Recognition of a LytTR family protein by a helical minibinder

The target is a LytTR family DNA-binding domain-containing protein from Prolixibacteraceae: MPDFNTFIIDDEPDAGHLLKSLMEEFPAIQVKQIFIDALKALDVVIMEQPRVIFLDIDMPEISGLEFLLQVNKFSPDTKVVFVTAFKNYALEALQNNAFDFICKPISREELRRVVYKIIASVKQESNKTTKDTPQRVLLKTAEGHHYVSVENVLYLEADSNYTNLVLKDGKRLLSSVNLGRIHNQFPKEEFVRISRKHIINKNYLTFMNFCKHYCLVSDNGEEYKLEVSLKMKDLKRELE

The starting binder has 66 residues: MKLTPEEEEKVAYAAELMREYIRKHGKNMRGIVEYLKEEKGITLTKKELNALLSAYVDFVLEMRAQ

Here is the predicted structure of the unmutated complex.
Amino acid sequence: MPDFNTFIIDDEPDAGHLLKSLMEEFPAIQVKQIFIDALKALDVVIMEQPRVIFLDIDMPEISGLEFLLQVNKFSPDTKVVFVTAFKNYALEALQNNAFDFICKPISREELRRVVYKIIASVKQESNKTTKDTPQRVLLKTAEGHHYVSVENVLYLEADSNYTNLVLKDGKRLLSSVNLGRIHNQFPKEEFVRISRKHIINKNYLTFMNFCKHYCLVSDNGEEYKLEVSLKMKDLKRELE
Amino acid sequence: MKLTPEEEEKVAYAAELMREYIRKHGKNMRGIVEYLKEEKGITLTKKELNALLSAYVDFVLEMRAQ
Repeated sequence: MPDFNTFIIDDEPDAGHLLKSLMEEFPAIQVKQIFIDALKALDVVIMEQPRVIFLDIDMPEISGLEFLLQVNKFSPDTKVVFVTAFKNYALEALQNNAFDFICKPISREELRRVVYKIIASVKQESNKTTKDTPQRVLLKTAEGHHYVSVENVLYLEADSNYTNLVLKDGKRLLSSVNLGRIHNQFPKEEFVRISRKHIINKNYLTFMNFCKHYCLVSDNGEEYKLEVSLKMKDLKRELE
Repeated sequence: MKLTPEEEEKVAYAAELMREYIRKHGKNMRGIVEYLKEEKGITLTKKELNALLSAYVDFVLEMRAQ
């Protein structure tokens, strides 16, 4: 049975205890600690890197959104779920790699949905051969926020502090997030960095020349030749 | 929101004191905030504390890379 070490961070103690009691019906979720002090919580999260955090977005000393941004730096695999009274924070939360959010007042139905999503996500990580639900990434662009299906992305290209996403059928999308940061939003097993300028989707890699330092990424007869500048032994291992 | 120049100077000074604290006592974000308030007379607004938090995490990660 999966056992997800879980922290609850909410400056209102009664809210945190209520959420813990609601989670008792889900054996997979083990609430290890409830924090009312987000600054103390941060140091414990850095050290212990829990699988799941339920985080109040609106806290008095620091914002939950700022807390999420910092967690993403040191524990990117931690699934952060916001608990908020305000629906308008949902877009910013998802833009900053929150796993999900729950609107207050917390319903058992919404909690069940999120918990089952957590369970399914961990199961999918251990079983990568199933493509029943395509992964999507919410990207920030100059015109707004766009969902992009991961399977439609051929490669990512740095453009100063921006990133070009080269999509199937020759389509392009410009994100205001830089290449290193955007890489964190994509599945690391499928998206491999081959140079300072490029991250490729292995599923579209059709040719690799280690001696001449280039590869071909292909979609429906369109070929993209990209320079490869990472160490050869490390790159062969990641491409497996 | 963006910090004023005065807020930036305050946060920069607090960050220097924070780094000194960490070298001496280890990482402890709550302890640093209390130290700044009680030993240095520095009380941070939410906006300033958000900025300090970013500096704290960056420094802790820098130390791990050594």

The site on the target has a hydrophobic middle, formed by Leu39, Leu42 and Ile62, with polar groups around it. From the binder's second helix, Met29, Arg30 and Val33 gather around target Leu39, and Arg30 forms salt bridges with target Asp37 and Glu61. The binder's third helix runs from Lys46, at the target loop spanning Met59 to Ser63, through Leu53 in the middle, to Val57 and Leu61 against target Lys73 and Phe74. All structures and outcomes here are computed predictions, not laboratory measurements.

The starting design serves as the first running best. With Met29Phe and Lys46Pro, its predicted hold on the target loosens greatly. Binder Met29 originally rests on target Leu39, while binder Lys46 hydrogen-bonds to the backbone of target Met59. The mutant cannot be placed reliably, so its contacts are unknown. Proline cannot supply lysine's side-chain hydrogen bond and may disturb the helix, but the phenylalanine could also contribute.

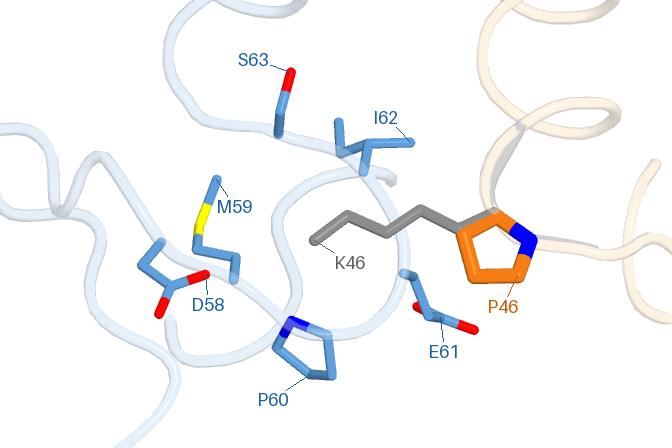
Lys46Pro overlaid on the earlier pose beside target Asp58 to Ser63, with the old side chain gray, the new one orange and target residues blue. Here and below, any dashes link polar atoms that lie close in one sampled model; a bond that most other predictions lack is treated as absent in the text.

Once Met29Phe and Asp58Tyr are made, the binder is expected to grip more loosely than the running best. No dependable arrangement of the complex emerges. Tyrosine lacks the charge that pairs binder Asp58 with target Lys73, and a rigid phenyl ring may fit against target Leu39 less easily than methionine does.

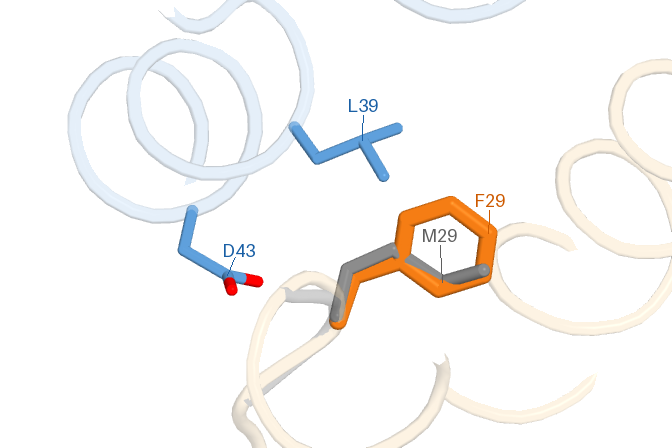
Met29Phe overlaid on the earlier pose, with target Leu39 and Asp43.

For Lys46Leu with Asp58Asn, the computed consequence for complex formation is a large loss. Both mutations neutralize a binder charge, one at the target loop and the other opposite target Lys73. The mutant's position is uncertain, but giving up a hydrogen bond and a salt bridge along one helix is a plausible cause.

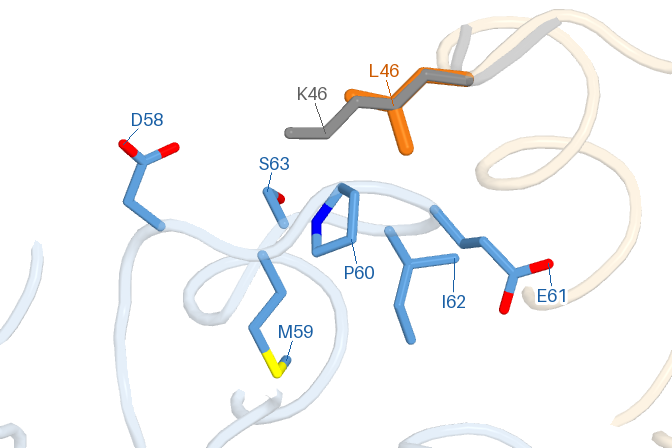
Lys46Leu overlaid on the earlier pose, beside target Asp58 to Ser63.

After Lys27Met and Met29Leu, the binder is predicted to bind far more tightly. In a binder loop, Lys27 only grazes target Asp43 and Ile46, whereas methionine settles against that isoleucine. Binder Leu29 preserves both the contact with target Leu39 and the backbone hydrogen bond to target Asp43. Elsewhere, binder Leu49 reaches target Leu39 and binder Tyr56 leaves target Leu42. A nonpolar partner for target Ile46 may explain the gain, although neither mutation is tested alone. Both are carried forward.

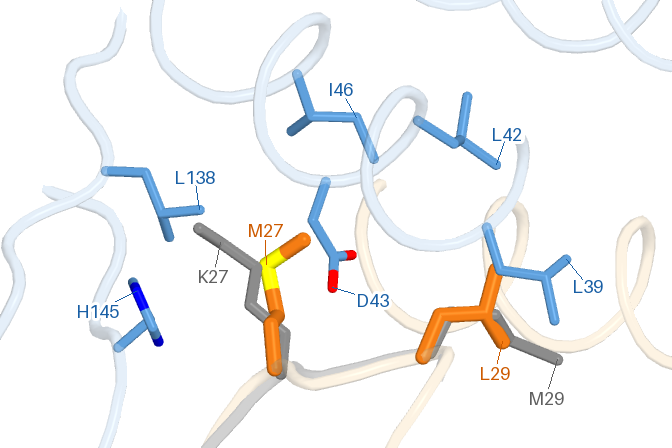
Lys27Met and Met29Leu near target Leu39, Asp43 and Ile46, with the old binder overlaid on the new pose.

With His25Asn and Tyr56Arg, the modelled hold is much looser than that of the new running best. Binder position 25 makes no lasting contact before or after. Binder residue 56 trades a hydrogen bond to target Asp43 for a salt bridge, and binder Val60 gains target Phe74. However, binder Leu49 loses target Leu39 and Ile62, and binder Lys46 loses target Ser63. The new charge pair apparently cannot repay the lost packing.

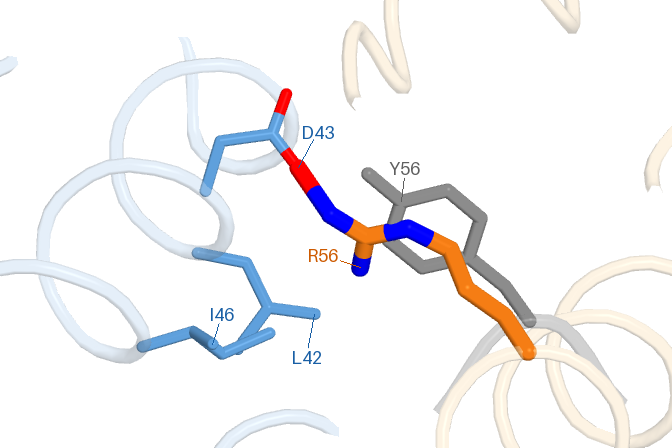
Tyr56Arg with target Leu42, Asp43 and Ile46.

Once Arg30Leu and Lys46His are made, the predicted grip is far weaker than that of the running best. Binder Leu30 still touches target Asp37 and Leu39, but both of arginine's salt bridges are gone. Binder His46 hydrogen-bonds to the target backbone at Glu61 and Ser63 in place of Met59. Leaving two acidic groups without their positive partner is probably costly, though histidine's share cannot be separated.

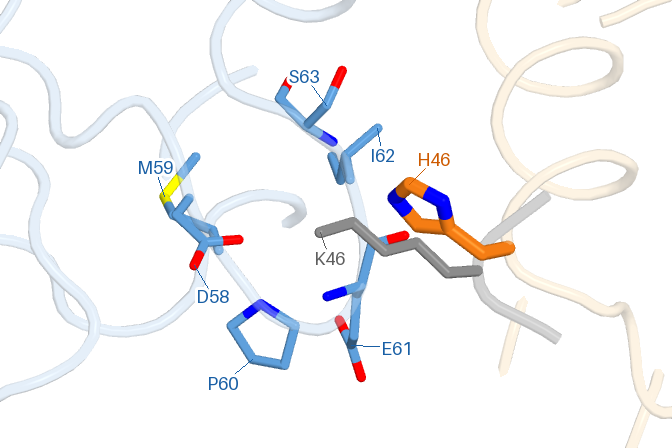
Lys46His beside target Asp58 to Ser63.

Combining His25Asn with Lys46Pro brings a large predicted loss in complex formation. No trustworthy placement results. Since binder His25 has no steady partner, the simpler inference is that the target loop needs the lysine, although an indirect effect of position 25 remains possible.

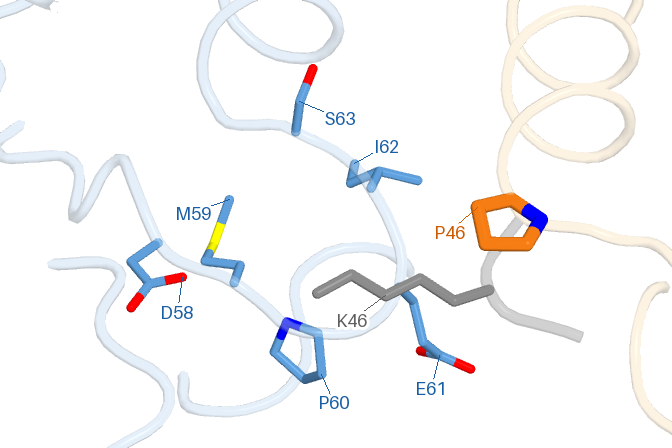
Lys46Pro beside target Asp58 to Ser63.

After His25Asp and Arg64Thr, the binder is expected to bind much more loosely. Binder Arg64 only brushes target Gln49 beforehand, and the mutant cannot be positioned with confidence, so the contacts do not explain the result. Both new residues are relatively poor helix formers, which might unsettle the binder itself.

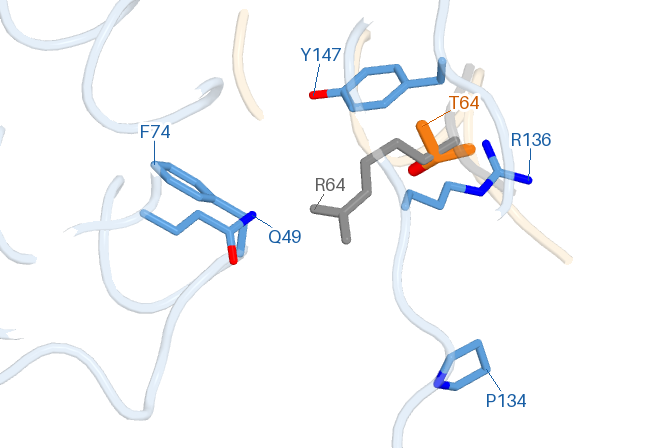
Arg64Thr overlaid on the earlier pose, near target Gln49, Phe74 and Tyr147.

With Ser54Ala and Leu61Val, the predicted hold tightens. Binder Ser54 gives up a hydrogen bond to target Lys73, and the alanine only skims target Glu66, Gln70 and Lys73. Binder Val61 lies against target Phe74 as the leucine does. The contacts offer no clear reason for a gain, but alanine favors helices, and an exposed hydrogen bond is often worth little in competition with water. Both mutations join the running best.

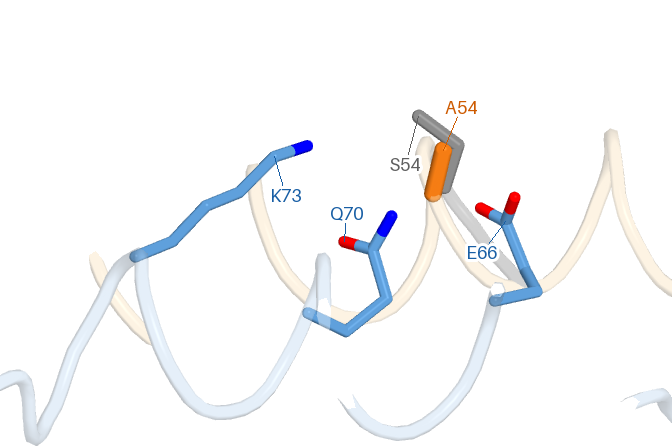
Ser54Ala with target Glu66, Gln70 and Lys73.

Once Leu53Trp and Val60Tyr are made, the binder is computed to grip far more loosely than the running best. Binder Leu53 fits against target Leu42 and Gln70, while binder Val60 scarcely reaches target Ile46. The mutant has no reliable placement. Large aromatic rings may hold the surfaces apart, particularly at the central position 53.

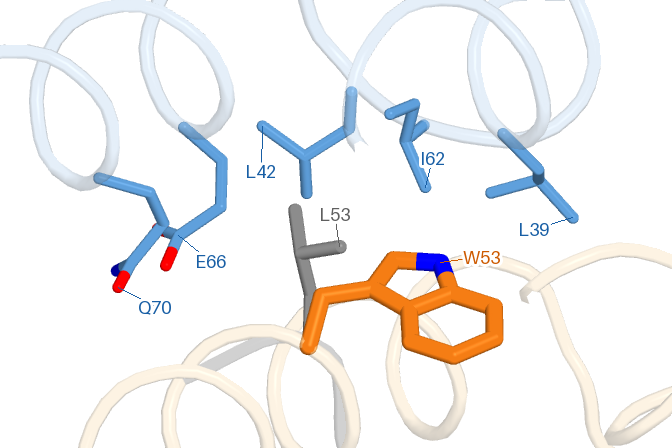
Leu53Trp overlaid on the earlier pose, among target Leu39, Leu42, Ile62, Glu66 and Gln70.

For Leu29Ala with Leu53Ala, the modelled effect on complex formation is a severe loss. The two binder leucines cover target Leu39 and Leu42, respectively, and methyl groups are probably too short to replace them, though the new geometry is uncertain. Together with the preceding mutant, this suggests that position 53 suits a medium-sized side chain.

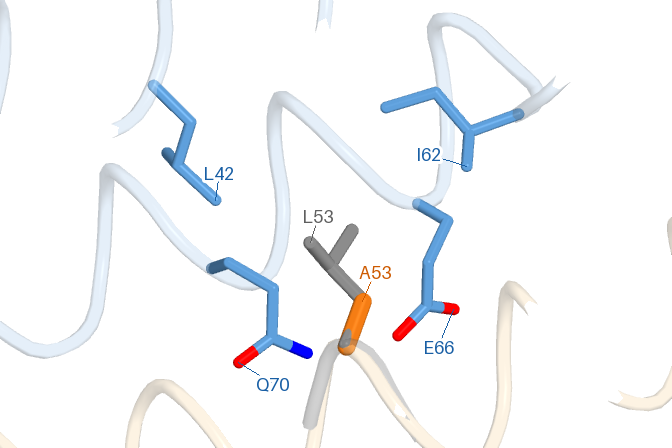
Leu53Ala overlaid on the earlier pose, among target Leu42, Ile62, Glu66 and Gln70.

After Arg30Asn and Asp58Glu, predicted binding is much weaker. Binder Asn30 hydrogen-bonds to target Asp37 and touches target Leu39, but forms neither of arginine's salt bridges. Binder Glu58 keeps its negative charge yet no longer pairs with target Lys73. Binder Val33 also loses target Leu39, while binder Arg64 gains target Met47. The salt bridges appear to matter, and to depend on reach as well as charge.

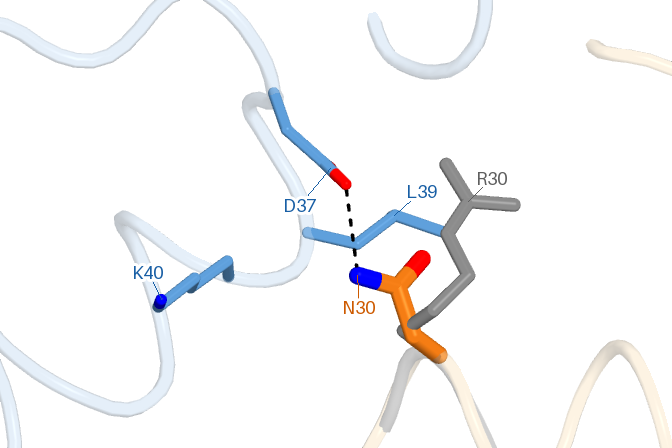
Arg30Asn near target Asp37, Leu39 and Lys40, with the old binder overlaid on the new pose.

With Leu49Arg and Arg64Ala, the computed hold on the target tightens. Binder Leu49 touches target Leu39, Glu61 and Ile62, whereas arginine keeps only Glu61 and adds a hydrogen bond to its backbone. Binder Arg64 makes glancing contact with target Ile46 and Met47, whereas alanine sits against target Tyr147. Binder Leu29 also gains target Leu42. A long hydrogen-bond donor plausibly suits the loop, and a methyl group may let the aromatic ring approach. The pair is retained, with the credit undivided.

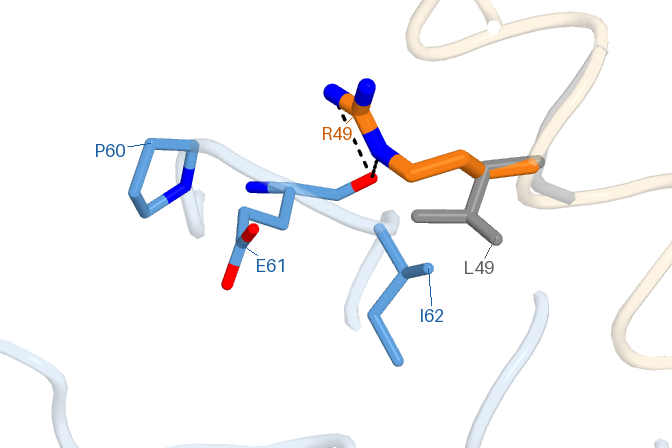
Leu49Arg near target Pro60, Glu61 and Ile62, with the old binder overlaid on the new pose.

Once Met27Leu and Gln66Asn are made, the binder is expected to grip about as tightly as the running best. Binder Met27 by now contacts target Asp43, Ile46 and His145. Leucine keeps only the histidine and adds a backbone hydrogen bond to it, while binder position 66 remains without a steady partner. Binder Tyr56 and Val57 gain packing, but binder Leu53 loses target Ile62. These exchanges seem to cancel, and the mutations are not kept.

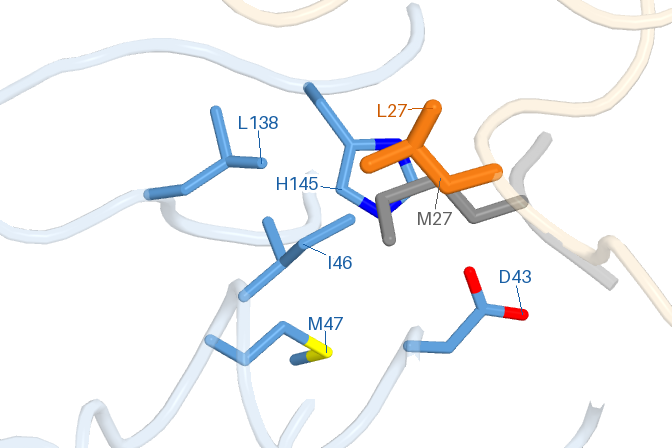
Met27Leu with target Asp43, Ile46, Met47, Leu138 and His145.

For Lys46Gln with Asn50Ile, the predicted consequence for complex formation is a loss. In the running best, binder Lys46 forms a salt bridge with target Asp58 besides its hydrogen bond to target Met59, whereas glutamine makes no lasting contact. Binder Ile50 still touches target Glu66 but lacks asparagine's hydrogen bond to the backbone of target Ser63. Weaker attachment to this loop is the likely cause.

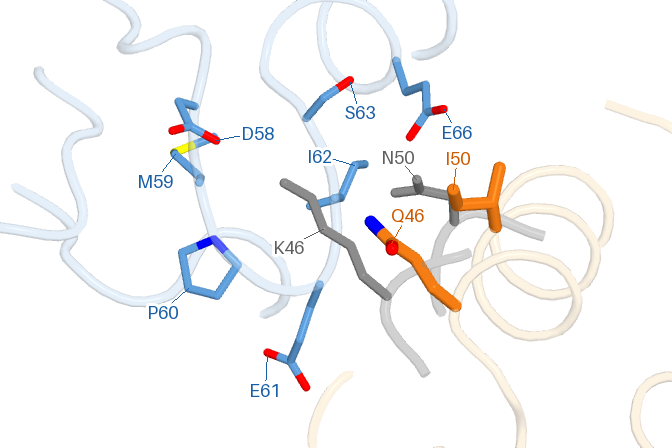
Lys46Gln and Asn50Ile beside target Asp58 to Ser63 and Glu66.

The best design overall carries Lys27Met, Met29Leu, Leu49Arg, Ser54Ala, Leu61Val and Arg64Ala. Its interface is modelled with confidence, and it is predicted to bind far better than the start.

Its sequence is: MKLTPEEEEKVAYAAELMREYIRKHGMNLRGIVEYLKEEKGITLTKKERNALLAAYVDFVVEMAAQ

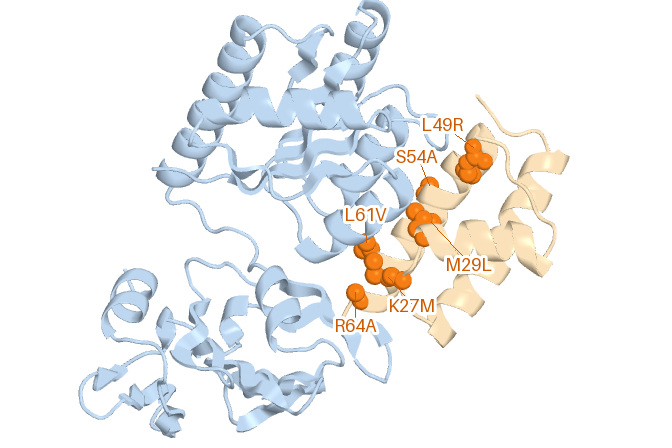
The final complex, with the target pale blue, the binder pale orange and side chains that differ from the start as orange spheres.

Against this target, the predictions favor a moderately sized nonpolar center held between polar anchors. Binder Leu29, Val33 and Leu53 together cover target Leu39, Leu42 and Ile62, and binder Val57 meets target Gln70 and Phe74. At the edges, methionine or leucine suits binder position 27 near target His145, and small side chains at binder positions 54 and 64 accompany gains. The favored anchors are binder Arg30 opposite target Asp37 and Glu61, binder Tyr56 opposite target Asp43, and binder Asp58 opposite target Lys73. Binder Lys46, Arg49 and Asn50 supply hydrogen bonds to the backbone of the target loop.

Because the mutations come in pairs, each single-position preference is an inference. Within that limit, the predictions argue against replacing binder Arg30, Lys46 or Asp58, placing aromatic rings or alanine at positions 29 and 53, or putting arginine at position 56. They also favor leaving binder His25 alone, although it has no steady contact with the target.